Engineer: The target is a DUF2934 domain-containing protein from Bradyrhizobium, possibly just one domain of it. Its sequence: MQSAFIDHLSGLRRLEHQLRLARRAAALITDQATAKRLEEFAGEISLRVCRLKLESLEHETRRRAYELWERAARPHGRDAEFWLRAEREVVDQAKLGSCGG

The starting nanobody, with both chains numbered sequentially: QVQLQESGGGLVQAGGSLRLSCAASGGTSSIKSMAWFRQAPGKAREFAAGIRLTGGITDYEDSVKGRFTISRDNAKNTMYLQMNSLKPEDTAVYYCAASPIGLIRYIGNENLKDYWGKGTQVTVSS

Folding the sequences together gives this model.
């Protein structure tokens, strides 16, 4: 569980690095058509980064809901309660970069 | 892409009821959660109620809990907000929102491109 989450974060960091490189290259290119294609490519990477960040929040929420449920001695019929508690914790604590900007 | 249309707003006396509708169209298969937000005059827009489409989990802002009920008709791609025991402080423009993630409280976050309706006015007179 922790190892899979660390691998997910590594993939995210690789894409963020690629995004920084693509943006830097676009800023250095003097040919406007080429620079625009690089900016479009960077935009595509940015969307993938955003999607991975959103998937990370959903995975963390599921993991946290399971932890809360286990600590409560695995009660039946309270799934919504544990999900909502986990969601609020994860969303309140999340630090995300911009997904669209 | 996804388009949201609210209806059902209007003028009602305190203690009365209204039912808001939000019809979704376009690429609606990508929607995983929906919510109602409201914005009172001179105030920031705030969460009122939300629903996670998988499992039907609902959440409410404390000031509306017990009075408002959110629901959805999957066949019609329409979300509803039943508002009972209305108070003058419920007066606001009510907005429908839809999100591609299943986290109700993340709807409206600046890092997310959610879909929003144009809003419907609800006015509760004393």
């Amino acid at each position: 569980m922790q190892s899979a989450f660390i691998d997910h974060l590594s993939g995210l960091r690789r894409l963020e690095h690629q995004l920084r490189l693509a943006r830097r290259a676009a800023a250095l290119i003097t040919d406007q058509a080429t620079a625009k294609r690089l900016e479009e490519f960077a935009g595509e990477i940015s969307l993938r980064v955003c999607r991975l960040k959103l998937e990370s929040l959903e995975h963390e929420t599921r993991r946290r809901a399971y932890e809360l449920w286990e600590r409560a001695a695995r009660p039946h019929g309270r799934d919504a309660e544990f999900w909502l508690r986990a969601e609020r914790e994860v969303v309140d604590q999340a630090k995300l970069g911009s997904c669209g900007g | 892409q996804v388009q949201l249309q609210e209806s059902g707003g209007g003028l009602v006396q305190a203690g009365g009821s209204l039912r808001l509708s939000c019809a979704a169209s376009g690429g609606t298969s990508s929607i995983k959660s929906m919510a109602w937000f409201r914005q009172a005059p001179g105030k920031a827009r705030e969460f009122a109620a939300g629903i996670r489409l998988t499992g039907g989990i609902t959440d409410y802002e404390d000031s509306v809990k017990g009075r408002f009920t959110i629901s959805r008709d999957n066949a019609k791609n329409t979300m509803y907000l039943q508002m009972n025991s209305l108070k003058p402080e419920d007066t606001a423009v009510y907005y429908c929102a839809a999100s591609p993630i299943g986290l109700i409280r993340y709807i409206g976050n600046e890092n997310l491109k959610d879909y929003w309706g144009k809003g419907t006015q609800v006015t509760v007179s004393s």

Where is the site?

Analyst: On the target's helices and the loop at its C-terminus, where greasy and charged side chains mix, facing the binder's CDR2 and CDR3. Every structure and outcome here is computed, not measured. Substitutions are in the binder, and each design is compared with the parent, the best so far.

Engineer: In CDR3, L112 rests against target L54. Does L112→T make a worse binder?

Analyst: No, predicted binding is about the same, so the parent stays. Threonine still reaches L54, which apparently suffices here.

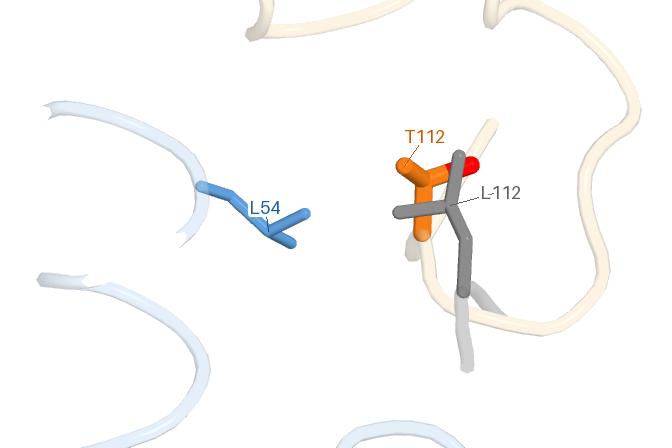
L112→T beside target L54, with the old side chain gray, the new one orange and target residues blue. Each close-up shows one of several predicted models, with close polar atoms joined by dashes; the text follows the consensus of the predictions, so the two can differ.

Engineer: K32 in CDR1 grazes target E58. In CDR2, R52 lies on target W83 near R62, and I57 on A80, W83 and L84. Do K32→Y, R52→Y and I57→R favour complex formation?

Analyst: It is predicted to be strongly disfavoured, and we keep the parent. No reliable pose emerges. Putting a charge on that greasy patch may hurt, but the substitutions can't be separated.

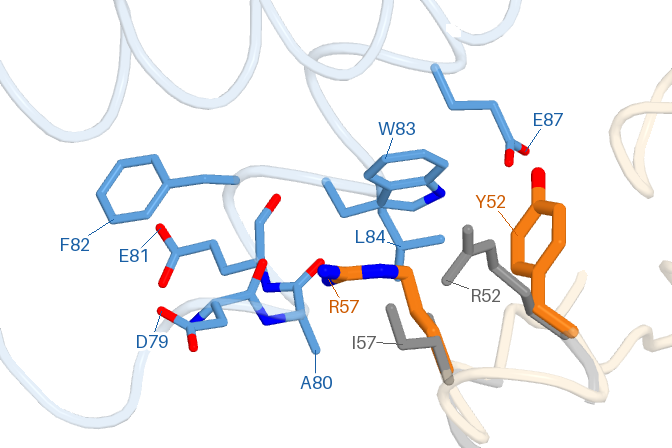
I57→R and R52→Y laid onto the earlier pose, near target A80, W83 and L84.

Engineer: T54 in CDR2 has no lasting contact, and the backbone of I104 in CDR3 hydrogen-bonds to target E87. Do T54→E and I104→V strengthen the hold?

Analyst: Yes, predicted binding strengthens, and both carry forward. E54 forms a salt bridge with target R62, while V104 keeps the backbone bond and meets target L84. Either the charge pairing or the packing could be responsible.

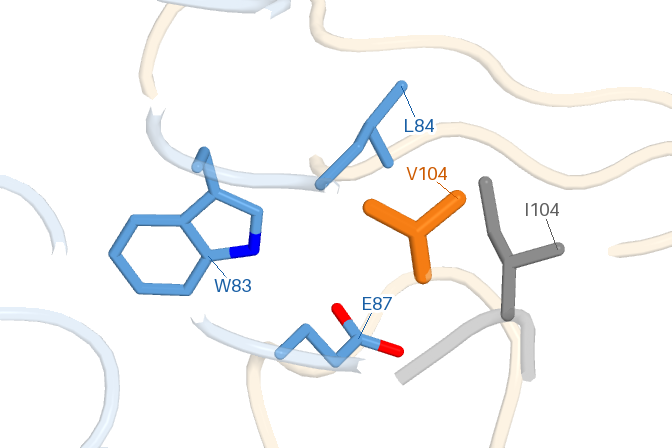
I104→V with target W83, L84 and E87.

Engineer: R52 now pairs with target E58. In CDR3, L103 touches target L57, E58 and E87, while Y106 touches L54 and L96 and bonds to G100's backbone. Is the binder worse with R52→T, L103→I and Y106→F?

Analyst: Yes, it is predicted to bind worse, so none is kept. T52 loses hold of the target, I103 leaves E58, and F106 sits on L54, V91 and C99 without the hydrogen bond. The lost salt bridge is one plausible cause.

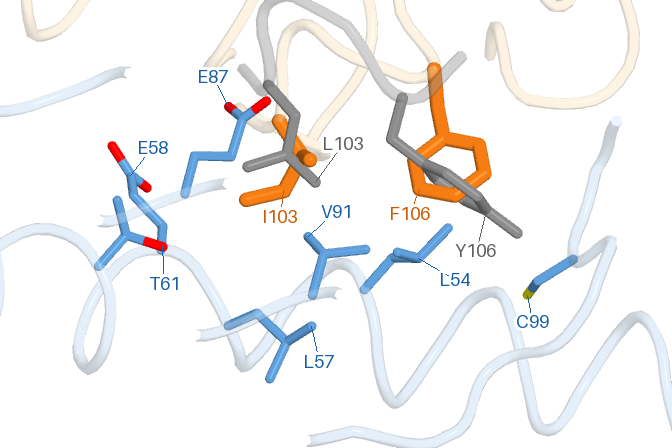
Y106→F and L103→I among target L54, L57, E87 and V91.

Engineer: Is complex formation favoured or disfavoured by Y106→R, replacing that ring against target L54, L96 and G100?

Analyst: Neither, in the prediction, and the parent stands. Arginine only brushes target E87. The contacts don't explain why losing the ring costs nothing apparent.

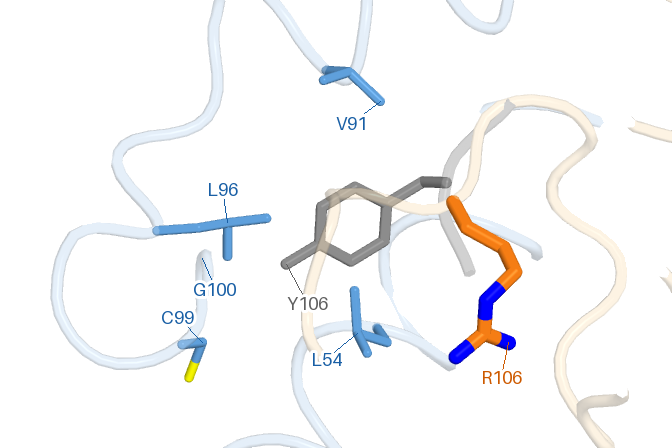
Y106→R near target L54, V91, L96 and G100.

Engineer: P100 in CDR3 makes no regular contact. Does P100→R strengthen binding?

Analyst: Yes, the modelled hold is stronger, and this becomes the parent. R100 forms a salt bridge with target E55, despite the nearby positive R51. A long, positive side chain probably suits that acidic spot, though removing proline may also free the loop.

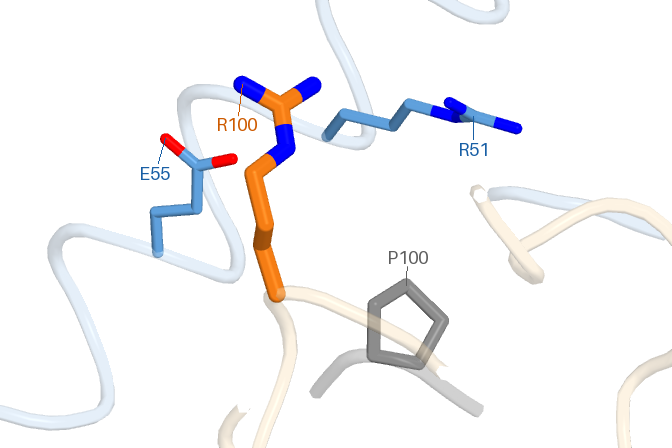
P100→R with target R51 and E55.

Engineer: Y106 now rests on target L54 and V91. Further along CDR3, N109 bonds to target G100's backbone, and N111's backbone to target R51. Do Y106→F, N109→R and N111→R make a worse binder?

Analyst: No, it is expected to bind better, and all three carry forward. F106 adds target G97, R109 bonds to the backbone of G97 and C99, and R111 keeps its bond while reaching L47. Longer side chains may help grip the terminal loop and helix, but no substitution earns individual credit.

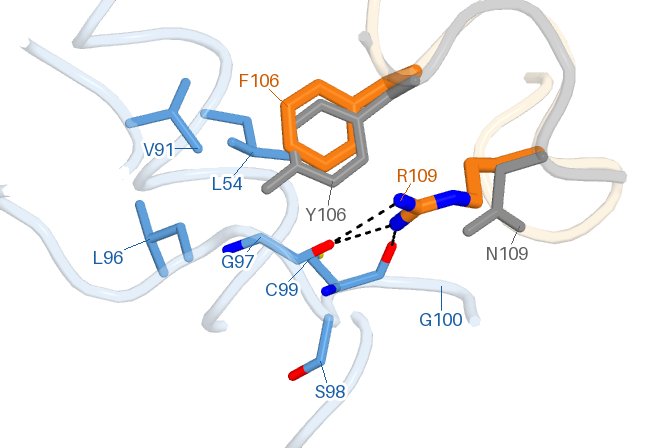
Y106→F and N109→R near target L54, V91, G97 and C99.

Engineer: L103 now nestles among target L54, L57, T61 and E87. Does L103→I favour the complex?

Analyst: Predicted formation is essentially unaffected, so leucine stays. Isoleucine trades L54 and T61 for V91, suggesting that either greasy shape fits.

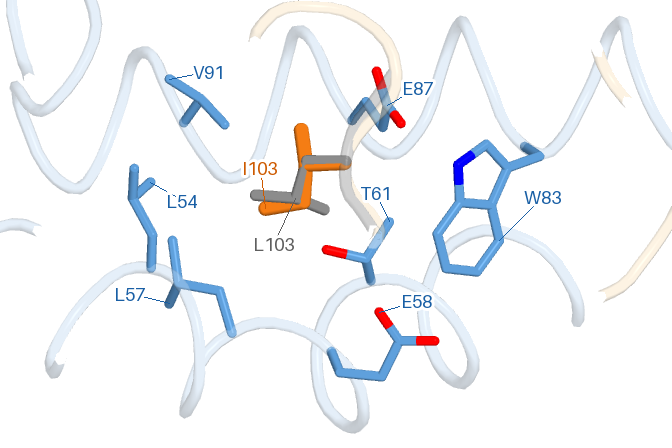
L103→I among target L54, L57, T61, E87 and V91.

Engineer: I101 in CDR3 leans on target L54. Does I101→N tighten the hold?

Analyst: No, predicted binding weakens, and isoleucine stays. Asparagine only skims L54 and E58, and binder R100 loses its bridge to target E55. A polar amide is probably a poor partner for leucine.

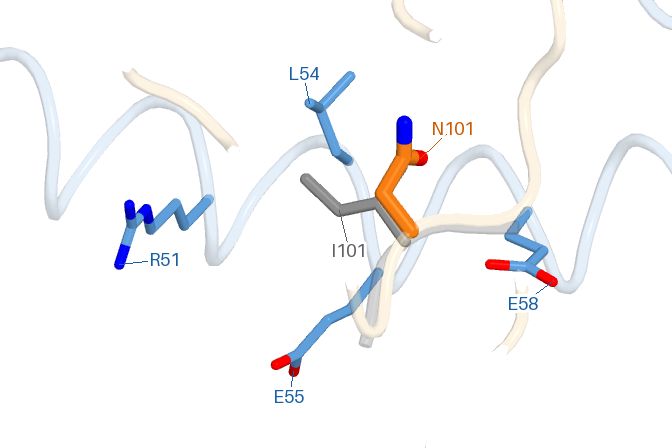
I101→N near target L54, E55 and E58.

Engineer: V104 touches target L84 and E87, F106 touches L54, V91 and G97, and R111 reaches L47. Is the binder worse with V104→D, F106→Y and R111→Q?

Analyst: Yes, far worse in the prediction, so the parent stays. D104 keeps the backbone bond but puts a negative charge beside target E87. Y106 loses G97, and Q111 loses L47. Repulsion is a likely contributor, though it isn't isolated.

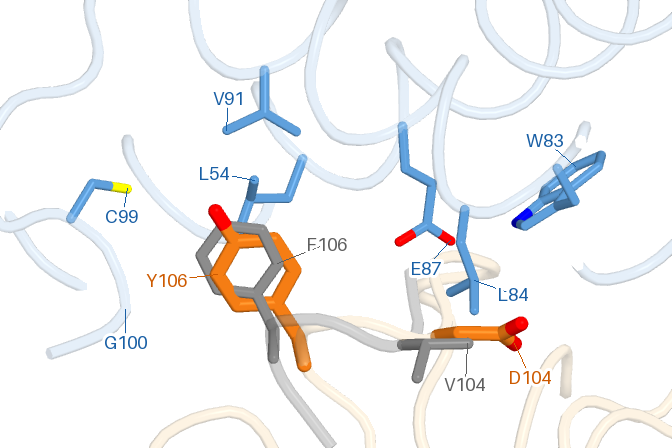
F106→Y and V104→D near target L54, L84, E87 and V91.

Engineer: L103 sits by target L57 and T61, R109 holds the terminal loop's backbone, and L112 now touches target R51, C99 and G100. How do L103→N, R109→F and L112→W affect complex formation?

Analyst: It is predicted to be strongly disfavoured, and none is kept. N103 hydrogen-bonds to target E58 and T61, F109 gives up its bonds for L54, and W112 meets L47, C50 and L54. Binder R100 loses target E55, so the new contacts may come at the expense of the overall fit.

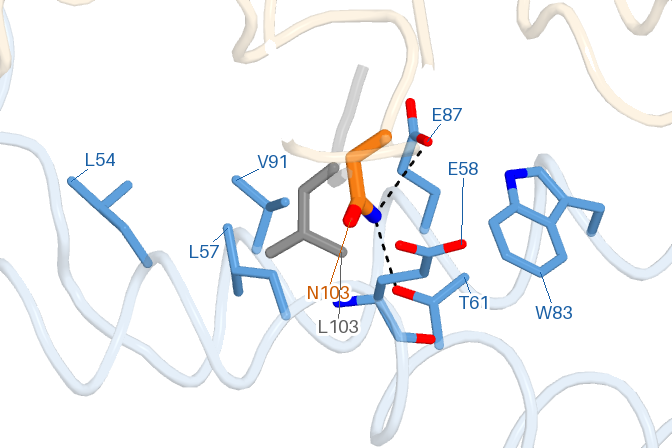
L103→N among target L57, E58, T61 and E87.

Engineer: R52 pairs with target E58, binder E54 with target R62, and R111 touches L47. Do R52→A, E54→P and R111→N strengthen binding?

Analyst: No, modelled binding is much weaker, and the parent remains. A52 has no stable contact, P54 lies against target E58 and W83, and N111 retains only its backbone bond. Losing CDR2's charge pairing probably contributes.

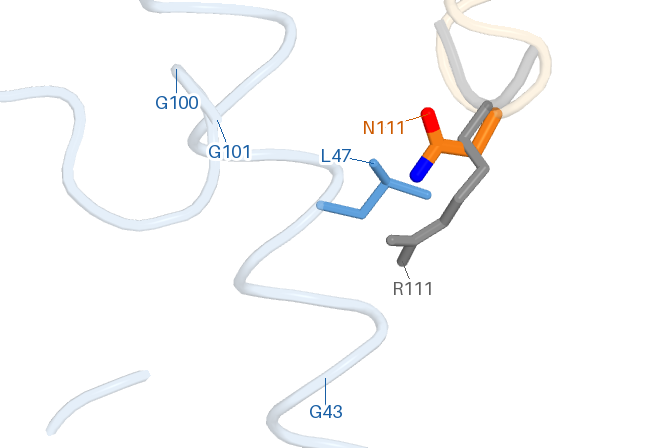
R111→N near target G43, L47, G100 and G101.

Engineer: R100 lies along target E55 and forms a salt bridge with it. Does R100→K make a worse binder?

Analyst: No, predicted binding is similar, and arginine stays. Lysine touches E55 without the bridge, so length and general positive charge may matter more than exact pairing.

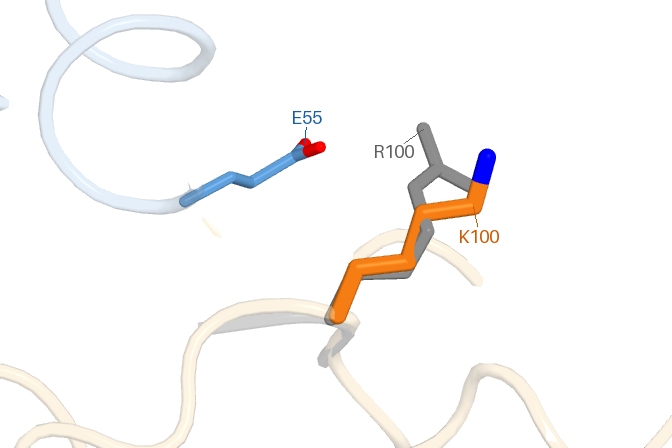
R100→K beside target E55.

Engineer: R52 and E54 pair with target E58 and R62, and D114 in CDR3 with target R51. Is the complex favoured by R52→G, E54→Q and D114→S?

Analyst: It is heavily disfavoured in the prediction, so we keep the parent. There is no dependable pose to inspect. Stripping these charges together plausibly removes what orients the binder.

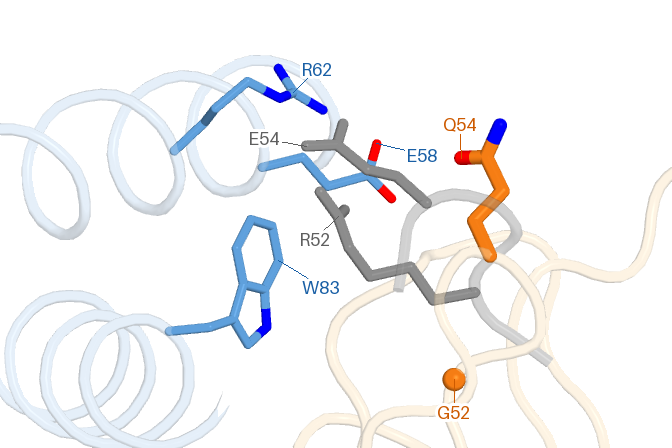
R52→G and E54→Q near target E58, R62 and W83.

Engineer: Besides pairing with E58, R52 rests on target W83. R105 in CDR3 touches target V91, pairs with D92 and bonds through its backbone to E87. Do R52→K and R105→Q strengthen the hold?

Analyst: No, predicted binding stays roughly level, and the parent stands. K52 preserves the E58 bridge and W83 contact. Q105 keeps E87 and V91 but drops D92, suggesting that bridge is dispensable.

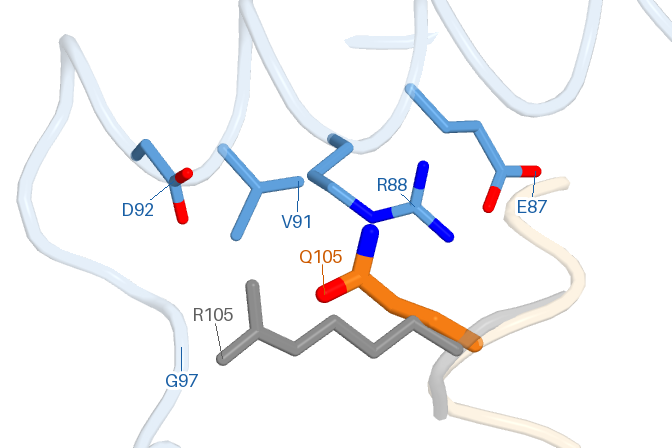
R105→Q near target E87, V91 and D92.

Engineer: With L112 against target R51, C99 and G100, is the binder worse after L112→S?

Analyst: Yes, it is expected to bind worse, so leucine stays. Serine hardly reaches R51, and binder R52 loses its bridge to target E58. Serine probably offers too little packing surface. The tolerated threonine is larger, and had different neighbours in an earlier parent.

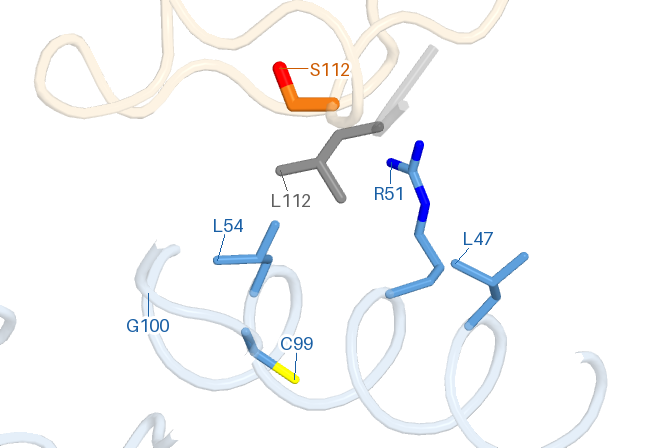
L112→S near target R51, C99 and G100.

Engineer: Is complex formation favoured by R105→K, at the position touching target E87, V91 and D92?

Analyst: The prediction is about even, and arginine stays. Lysine keeps E87 and V91, adds G97 and loses the D92 bridge. As with glutamine, the backbone bond and packing seem sufficient.

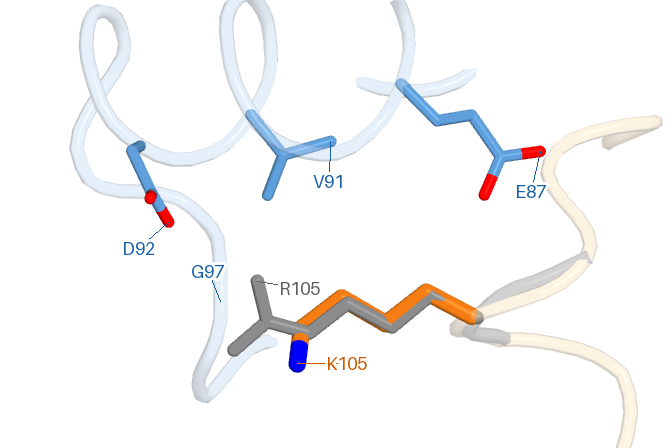
R105→K near target E87, V91, D92 and G97.

Engineer: D114 pairs with target R51, close to the similarly charged E55. Does D114→P strengthen binding?

Analyst: No, predicted binding gets far weaker, and aspartate stays. Proline has no lasting target contact, and binder R100 loses E55. Aspartate probably secures this cluster of charges, though proline could also distort CDR3.

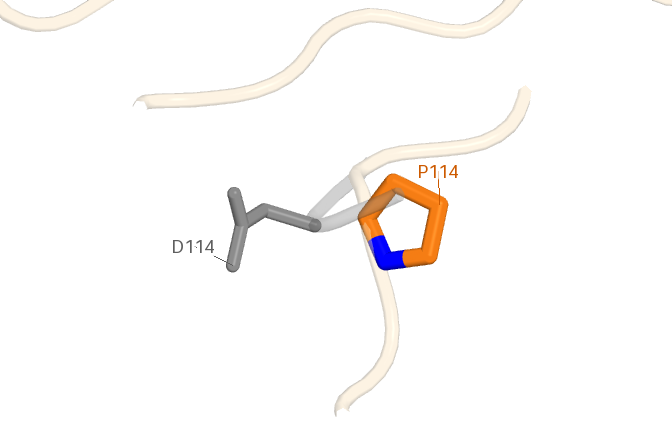
D114→P, with the old binder laid onto the new pose and no target residue close enough to draw.

Engineer: G102 in CDR3 just grazes target E58 and E87, while D114 pairs with R51. Do G102→D and D114→E make a worse binder?

Analyst: Yes, far worse by prediction, and neither is kept. The pose shifts and CDR2's salt bridges break. D102 touches target W83 and makes a backbone bond to E58, but brings like charges together there. E114 loses R51 despite keeping its charge. Either repulsion or altered reach could be responsible.

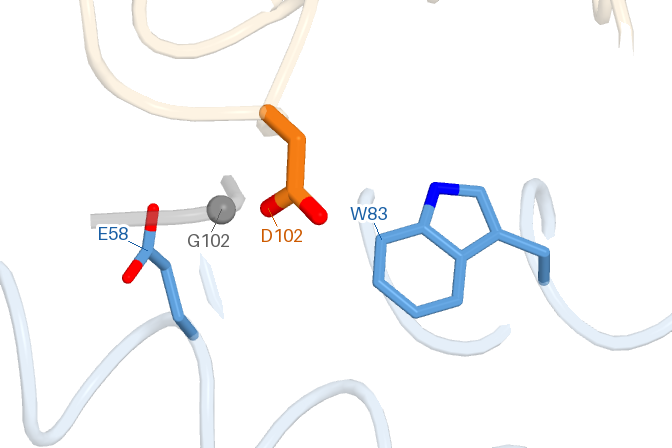
G102→D near target E58 and W83.

Engineer: Which design is best overall?

Analyst: The one carrying T54→E, P100→R, I104→V, Y106→F, N109→R and N111→R, predicted to bind far better than the start, with a confidently modelled interface. Its sequence: QVQLQESGGGLVQAGGSLRLSCAASGGTSSIKSMAWFRQAPGKAREFAAGIRLEGGITDYEDSVKGRFTISRDNAKNTMYLQMNSLKPEDTAVYYCAASRIGLVRFIGRERLKDYWGKGTQVTVSS

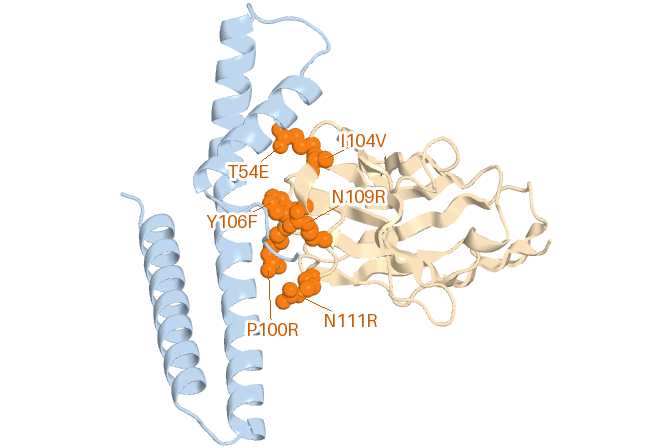
The final complex, with the target pale blue, the binder pale orange and side chains differing from the start as orange spheres.

Engineer: What does this target want from a binder?

Analyst: The predictions favour a greasy centre edged with matched charges. Binder I101 and either leucine or isoleucine at 103 cover the helix around target L54 and L57, while I57 and V104 meet target L84. Binder backbone at 104 and 105 bonds to target E87. Toward the terminal loop, they favour leucine at 112 and, as a group, F106, R109 and R111.

For charges, they favour arginine or lysine at 100 facing target E55, and aspartate at 114 facing R51. Evidence from combined substitutions also supports a positive residue at 52 for target E58 and glutamate at 54 for R62. Position 105 is more forgiving.

They argue against asparagine at 101, serine at 112 and proline at 114. Less certainly, they argue against uncharged residues at 52 and acids at 102 or 104, beside the target's E58 and E87.